# Shaping an antibody interface for the phosphocarrier protein HPr

Target, bacterial HPr: MVSRIIEITNKSGLHVRPAARLSKAAEHCSSKVEIVYEGTVINAKSLLNIVSKAIAKGTEVELRCTGTNEEEDLEYMAEAFQNLE

Starting antibody Fv: VH: DVQLQESGPSLVKPSQTLSLTCSVTGDSITSDSWSWIRKFPGNRLEYMGYVLPDGDTYYNPSLKSRISITRDTSKNQYYLDLNSVTTEDTATYYCANDEAEYWGQGTLVTVSA VL: DIVLTQSPATLSVTPGNSVSLSCRASQSIDDLLHWYQQKSHESPRLLIKYTDMLASGIPSRFRGRGRGTRFRLSINSVETEDFGMYFCQQILQVLMTFGGGTKLEIK

This is the structural model for those sequences.
Amino acid sequence: MVSRIIEITNKSGLHVRPAARLSKAAEHCSSKVEIVYEGTVINAKSLLNIVSKAIAKGTEVELRCTGTNEEEDLEYMAEAFQNLE
Amino acid sequence: DVQLQESGPSLVKPSQTLSLTCSVTGDSITSDSWSWIRKFPGNRLEYMGYVLPDGDTYYNPSLKSRISITRDTSKNQYYLDLNSVTTEDTATYYCANDEAEYWGQGTLVTVSA
Amino acid sequence: DIVLTQSPATLSVTPGNSVSLSCRASQSIDDLLHWYQQKSHESPRLLIKYTDMLASGIPSRFRGRGRGTRFRLSINSVETEDFGMYFCQQILQVLMTFGGGTKLEIK
Repeated sequence: MVSRIIEITNKSGLHVRPAARLSKAAEHCSSKVEIVYEGTVINAKSLLNIVSKAIAKGTEVELRCTGTNEEEDLEYMAEAFQNLE
Repeated sequence: DVQLQESGPSLVKPSQTLSLTCSVTGDSITSDSWSWIRKFPGNRLEYMGYVLPDGDTYYNPSLKSRISITRDTSKNQYYLDLNSVTTEDTATYYCANDEAEYWGQGTLVTVSA
Repeated sequence: DIVLTQSPATLSVTPGNSVSLSCRASQSIDDLLHWYQQKSHESPRLLIKYTDMLASGIPSRFRGRGRGTRFRLSINSVETEDFGMYFCQQILQVLMTFGGGTKLEIK
């Protein structure tokens, strides 16, 4: 398992459209992809899990990837977070 | 390897509470989100609500005052309670995992006097 | 509420021919649309996520396309196991509504 702290910088935070982009990106990963927020572990492949927590701009979350390609997937997902609008 | 199975009554009288159980095998219910979806006569599907891994729930606003989704992690089961049913609640009820990727076989519940 | 209108309601096809099913949204939903198949006496099955992402185990003869308000599901060279109901689902709003379905039947 590898992880990184990510700050949510996009204007709307993790509302439905940004959350869907993250979920779609996570679906391309072979790793288990998780977002840790306030002690809650969120399955990043699940749009419903992401949207339901209403994570706002300025929030720090832990991005976790677990699997054979975990380091590559962590970078891919971190880039997806940076490209949110 | 995840399997879901609905169980409960097939006939409920108007004004009663419809109560269904979904038994989950092949994974822990605390590792995913779990949903209830129903299919009315005439093939209309309705997403009823879901429970998150931490136990938080979300309900379809049209059902908000009548619906409850709960779980028992020791039995690896989650439940639907739908209060004050009418004949318009007659449907096939499905349990499903997150975003409905895997579905149970469905159970027909008829609401009739 | 987002309304999804599927057409045609019924589509008759001879196995081996190709078909295209339509789903139209009452407002833009970007690419946030899933497709499901339900055969007789079976539960629904996820076919396509996010307009064009083929779900695991789904044959490559299925293909999704579209954006905004207009979406299509194509089946190249329909096989006998493909007959049944097809539903679209929007996932932009948490209410996650379904279309009314298209019945694909043998001609």

The site is mostly helical. The light chain faces a charged stretch of HPr that includes Arg17, Arg21, Lys24 and Glu27, with small Ala20 among them. The heavy chain faces HPr Ser46, Asn49, Ser52 and Lys53, and both chains reach its hydrophobic Leu47 and Leu48.

All structures and outcomes here are predictions, and none rests on a binding measurement. Numbering is sequential along each chain, and each mutant is compared with the working design, the best so far.

## Heavy-chain loops around HPr Leu48 and Lys53

The first mutant, heavy-chain p.Pro53Asp, replaces a CDR-H2 proline that grazes HPr Asn49. The edit is predicted to be harmless but no improvement, and is set aside. Asp53 makes a backbone hydrogen bond with HPr Asn49 and a salt bridge to Lys53. Heavy-chain Asp54 loses its own bridge to that lysine, so the changes may cancel.

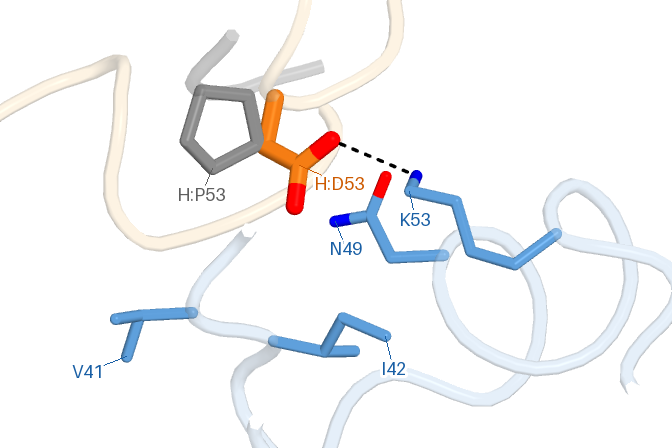
Heavy-chain p.Pro53Asp, with the old side chain gray, the new one orange, and HPr residues including Asn49 and Lys53 blue. The close-ups each come from a single predicted structure, whose polar contacts are dashed; only those that persist from model to model count as bonds in the text.

Heavy-chain p.Glu99Gln neutralizes a CDR-H3 glutamate that lies against HPr Leu47 and Leu48 and hydrogen-bonds to their backbone. Predicted stability is essentially unchanged, and Glu99 stays. Gln99 rests against HPr Ser46 instead, suggesting that those backbone bonds are dispensable.

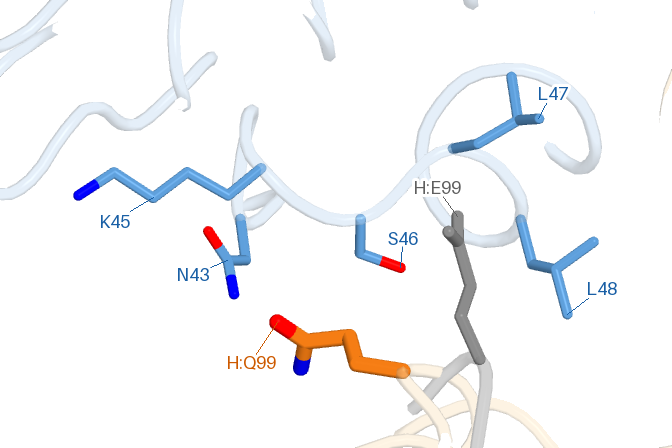
Heavy-chain p.Glu99Gln beside HPr Ser46, Leu47 and Leu48.

## Both chains across the helical face

Next comes heavy-chain p.Pro53Asp + p.Asp54Asn + light-chain p.Met53Val + p.Val94Leu. Pro53 skims HPr Asn49, Asp54 pairs with Lys53, and Met53 covers Lys24, Glu27 and His28; Val94 has no lasting partner. The combination is predicted to stabilize the complex greatly and becomes the working design.

Heavy-chain Asp53 takes over the bridge to HPr Lys53, leaving Asn54 free. Light-chain Val53 still touches HPr Lys24 and His28, while Leu94 reaches Leu48, as do heavy-chain Leu52 and Asp98. Better burial of that target leucine is a plausible cause, though no single edit can be credited.

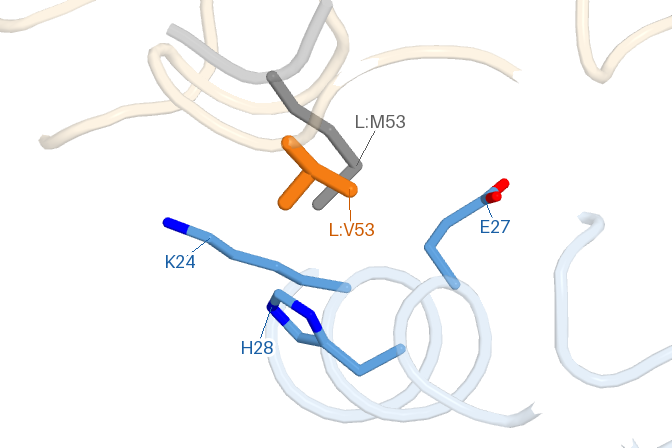
Light-chain p.Met53Val facing HPr Lys24, Glu27 and His28.

Heavy-chain p.Asp53Leu + light-chain p.Leu32Phe + p.Tyr50Leu + p.Leu94Val changes, in order, partners of HPr Lys53, Ala20, Ser23 and Leu48. This mutant is predicted to be very harmful and is dropped. Phe32 still meets HPr Ala20, but Leu53 cannot form a salt bridge, Leu50 loses the hydrogen bond to Ser23, and Val94 falls short of Leu48. Any of these losses could contribute.

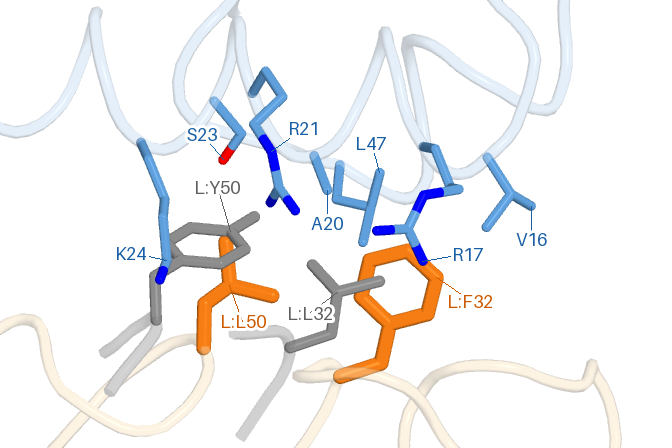
Light-chain p.Tyr50Leu + p.Leu32Phe near HPr Ala20, Ser23 and Lys24.

In heavy-chain p.Ser33Thr + light-chain p.Ser28Thr + p.Leu32Phe + p.Asp52Asn, the outgoing serines only brush the target, Leu32 touches HPr Ala20, and Asp52 pairs with Lys24. Strong destabilization is predicted, so the working design stands. Thr33 gains contacts with HPr Leu48 and Asn49, and Phe32 spreads onto Arg17 and Arg21, while Asn52 trades a salt bridge for a hydrogen bond. The lost charge or the bulky ring may outweigh the extra contacts.

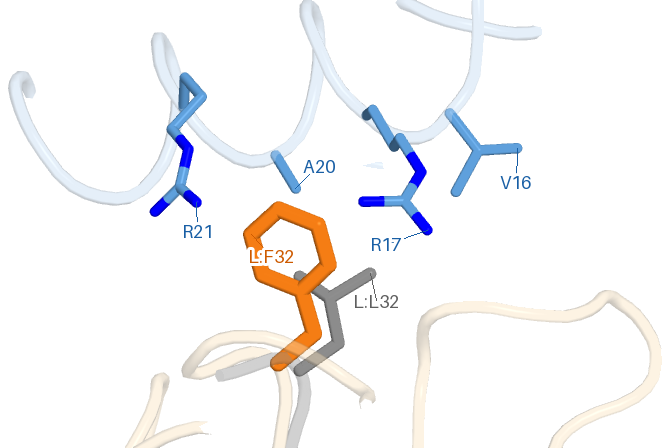
Light-chain p.Leu32Phe among HPr Arg17, Ala20 and Arg21.

Another mutant carries heavy-chain p.Leu52Ser + p.Asp98Thr + light-chain p.Leu32Glu + p.Leu94Pro. Leu52, Asp98 and Leu94 all touch HPr Leu48, and Leu32 touches Ala20. The set is predicted to destabilize the complex severely and is discarded. No reliable binding arrangement emerges, so the new contacts are unknown; removing three leucines may strip away too much hydrophobic surface.

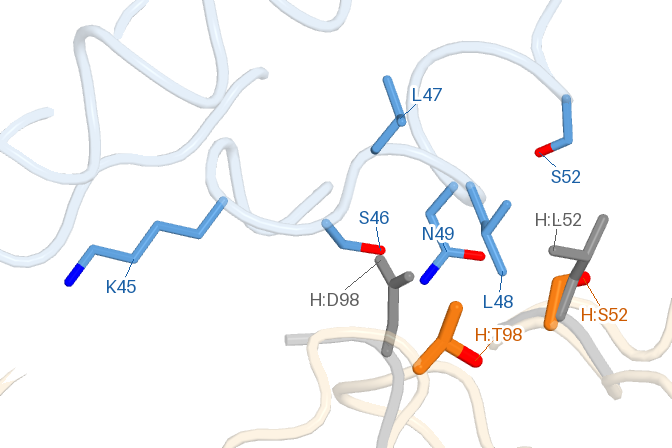
Heavy-chain p.Asp98Thr + p.Leu52Ser, laid onto the working design's pose, near HPr Ser46, Leu48 and Ser52.

## CDR-H3 and CDR-L3 at the center

Heavy-chain p.Asp98Ser replaces an aspartate that hydrogen-bonds to HPr Ser46 and touches Leu48. The edit is predicted to be helpful and joins the working design. Ser98 keeps only the Leu48 contact, and heavy-chain Glu99 regains a bond to the HPr Leu47 backbone. Burying a charge beside a leucine is costly, which may explain the preference for a small neutral residue.

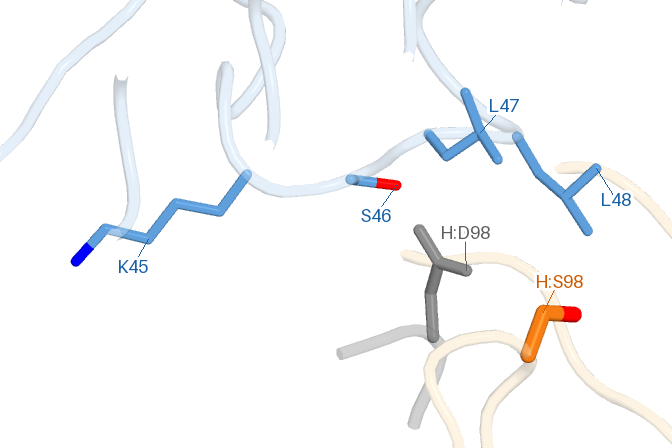
Heavy-chain p.Asp98Ser next to HPr Ser46 and Leu48.

Heavy-chain p.Asp32Asn + light-chain p.Ile91Val + p.Leu92Ile + p.Leu94Met follows. Ile91 rests on HPr Leu47 and Leu92 on Arg17, while Asp32 and Leu94 now make only glancing contacts. The result is predicted to be neutral, and the edits are not kept. Met94 settles against HPr Val16 and Leu48, but Val91 recedes from Leu47 and light-chain Met96 leaves Leu48, apparently an even exchange.

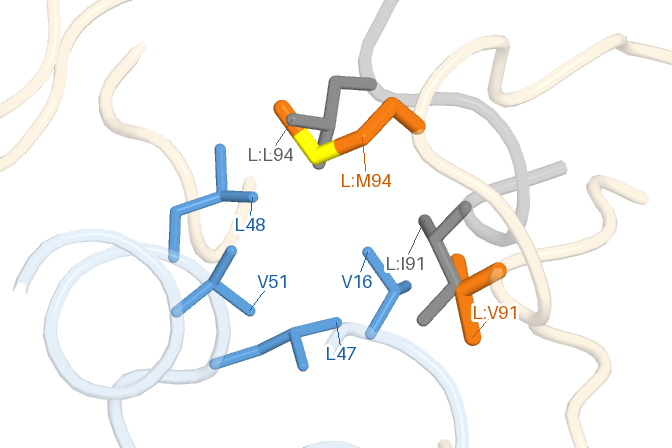
Light-chain p.Leu94Met + p.Ile91Val with HPr Val16, Leu47 and Leu48.

With heavy-chain p.Asp53Thr + p.Glu99Asp + light-chain p.Leu92Ile + p.Leu94Tyr, the affected HPr contacts are, respectively, the Lys53 salt bridge, the Leu47 backbone bond, packing against Arg17, and a faint touch on Val16 and Leu48. The mutant is predicted to be strongly harmful and is rejected. Thr53 and Asp99 hydrogen-bond to HPr Ser52 and Ser46 instead, Ile92 holds its contact, and Tyr94 meets Val16 and Val51. Losing the bridge or accommodating the tyrosine could be responsible.

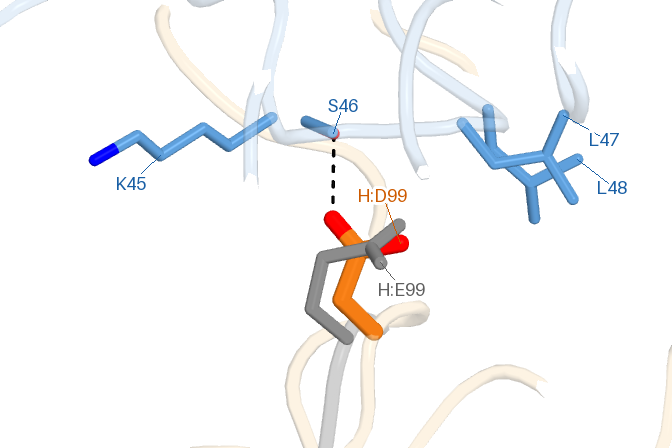
Heavy-chain p.Glu99Asp alongside HPr Lys45 through Leu48.

Light-chain p.Ile91Ser removes a hydrophobic side chain from HPr Leu47. It is predicted to be harmless, with no gain, and Ile91 stays. Ser91 hardly reaches the leucine, but light-chain Tyr50, Val53 and Leu92 pick up contacts with HPr Glu27, His28 and Val16, which may compensate.

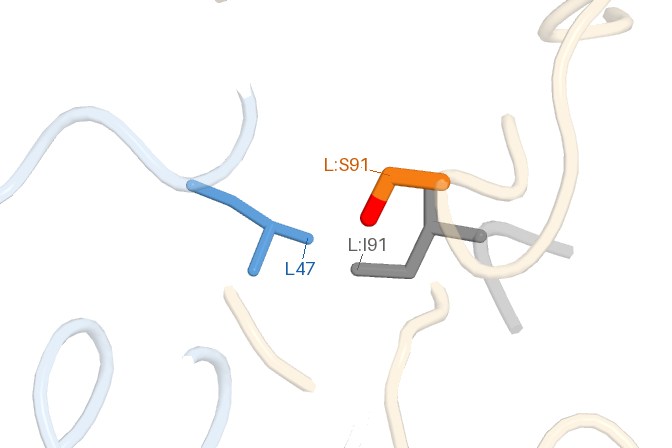
Light-chain p.Ile91Ser opposite HPr Leu47.

Light-chain p.Leu92Gln swaps out the leucine lying against HPr Arg17. The change is predicted to destabilize the complex, so Leu92 remains. Gln92 hydrogen-bonds to the arginine, while light-chain Leu32 loses touch with HPr Ala20. An exposed hydrogen bond competes with water and is probably a poor substitute for nonpolar packing here.

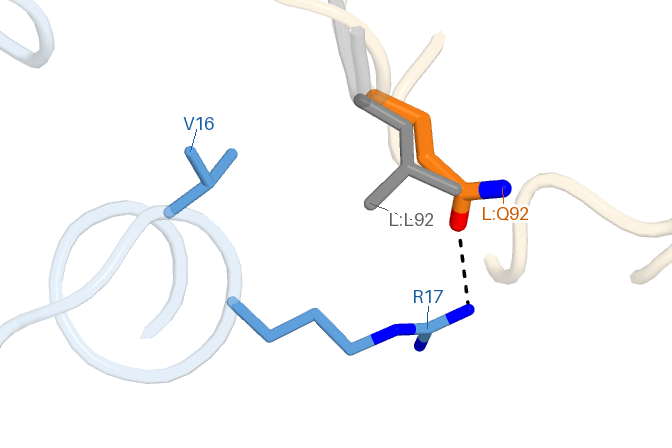
Light-chain p.Leu92Gln beside HPr Val16 and Arg17.

## The rim and the central loops together

Heavy-chain p.Thr30Ala + p.Asp56Gly + light-chain p.Leu32Ile + p.Ile91Ser alters two heavy-chain residues with no persistent target contact, plus the light-chain partners of HPr Ala20 and Leu47. Together the edits are predicted to be helpful, and all enter the working design.

Ala30 and Gly56 stay clear of HPr, Ile32 keeps the Ala20 contact, and Ser91 only grazes the target. Heavy-chain Asp32 gains a hydrogen bond to HPr Asn49. Since p.Ile91Ser alone is neutral, the benefit probably involves the other edits, but the contacts do not reveal which.

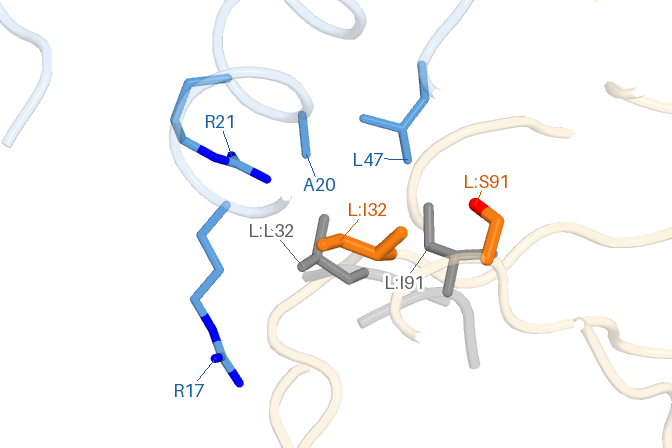
Light-chain p.Leu32Ile + p.Ile91Ser near HPr Ala20 and Leu47.

In heavy-chain p.Tyr58Gly + p.Glu99Gln + light-chain p.Asp31Glu + p.Val53Ile, the old Tyr58 has no regular partner, Glu99 touches HPr Ser46, Asp31 bridges Arg21 and Lys24, and Val53 covers Lys24, Glu27 and His28. Predicted to be harmful, this mutant is left behind. Gln99 adds a bond to HPr Ser46 and Ile53 preserves the packing, but Glu31 loses both salt bridges. The longer acid may misplace its charge, although the glycine could also loosen the heavy chain.

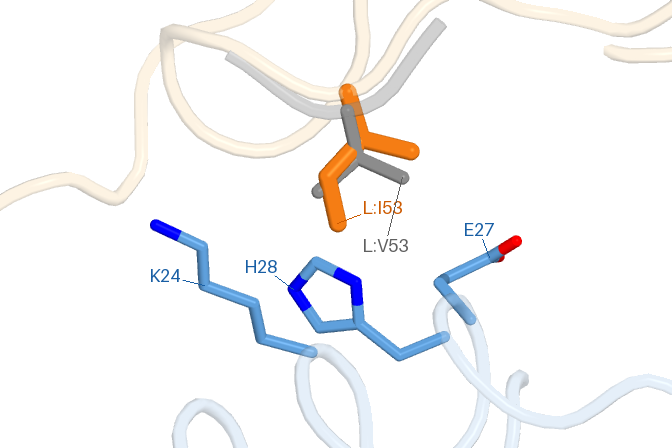
Light-chain p.Val53Ile against HPr Lys24, Glu27 and His28.

Heavy-chain p.Asp32Glu + p.Tyr50Ile + p.Glu99His + light-chain p.Val53Arg replaces residues touching, in turn, HPr Asn49, Leu48, Ser46 and the patch around Lys24. A large predicted destabilization rules it out. The complex cannot be modelled with confidence, so repulsion between Arg53 and HPr Lys24, or poorer coverage of Leu48, is only conjecture.

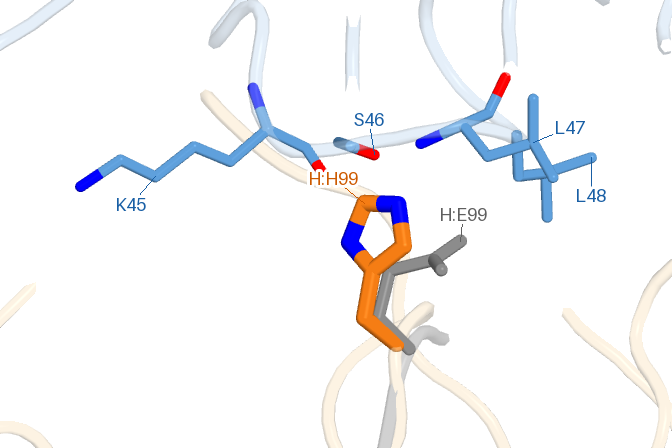
Heavy-chain p.Glu99His, overlaid on the working design's pose, beside HPr Lys45 through Leu48.

Heavy-chain p.Ser98Phe + p.Glu99His + light-chain p.Asp31Leu + p.Asp52Asn changes the CDR-H3 contacts with HPr Leu48 and Ser46 and both aspartates paired with Lys24. It is predicted to be very harmful, and the working design is retained. Again there is no trustworthy pose to inspect. Crowding at the center and the loss of complementary charges are both plausible causes.

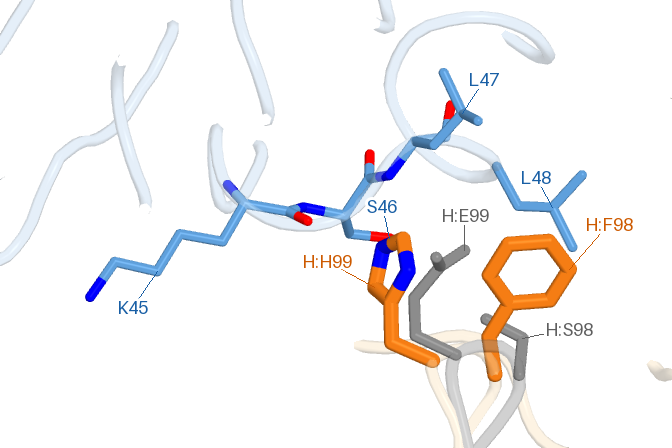
Heavy-chain p.Glu99His + p.Ser98Phe, placed on the working design's pose, near HPr Ser46, Leu47 and Leu48.

## The whole interface

The best design overall: VH: DVQLQESGPSLVKPSQTLSLTCSVTGDSIASDSWSWIRKFPGNRLEYMGYVLDNGGTYYNPSLKSRISITRDTSKNQYYLDLNSVTTEDTATYYCANSEAEYWGQGTLVTVSA VL: DIVLTQSPATLSVTPGNSVSLSCRASQSIDDILHWYQQKSHESPRLLIKYTDVLASGIPSRFRGRGRGTRFRLSINSVETEDFGMYFCQQSLQLLMTFGGGTKLEIK

It carries heavy-chain p.Thr30Ala + p.Pro53Asp + p.Asp54Asn + p.Asp56Gly + p.Asp98Ser + light-chain p.Leu32Ile + p.Met53Val + p.Ile91Ser + p.Val94Leu. Relative to the start, these edits are predicted to stabilize the complex greatly, and the interface is modelled with confidence.

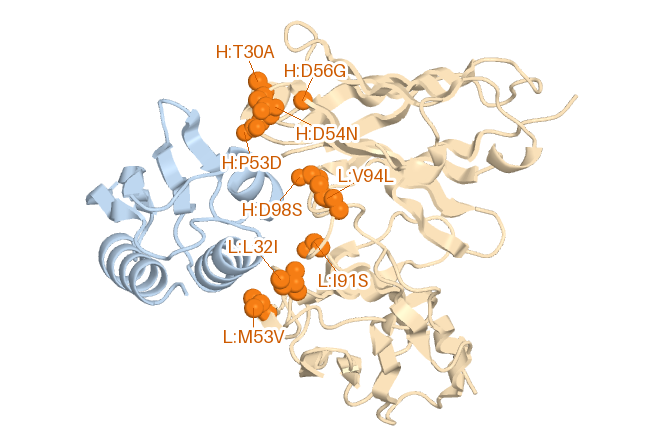
The final complex, with HPr pale blue, the antibody pale orange, and side chains that differ from the start as orange spheres.

The predictions favor short acidic side chains opposite HPr's basic ones: light-chain Asp30, Asp31 and Asp52 for Arg17, Arg21 and Lys24, and heavy-chain Asp53 for Lys53. Light-chain Lys49 supplies the reverse pairing with HPr Glu27. Mutants that replace the aspartates at light-chain 31 or 52 or heavy-chain 53 fare poorly, though always alongside other edits.

Around HPr Leu48, they favor an uncharged cover of heavy-chain Tyr50, Leu52 and small Ser98. Along the neighboring helix, the favored light chain offers aliphatic residues at 32, 53 and 92, with Tyr50 both packing and hydrogen-bonding. Single edits give the clearest support for serine over aspartate at heavy-chain 98 and leucine over glutamine at light-chain 92. Light-chain 91 tolerates serine, and heavy-chain 99 tolerates glutamine in the starting design.

The combinations to avoid, on these predictions, remove salt bridges without replacing them, strip away several hydrophobic contacts, or put rings at light-chain 32 or 94 or heavy-chain 98 or 99.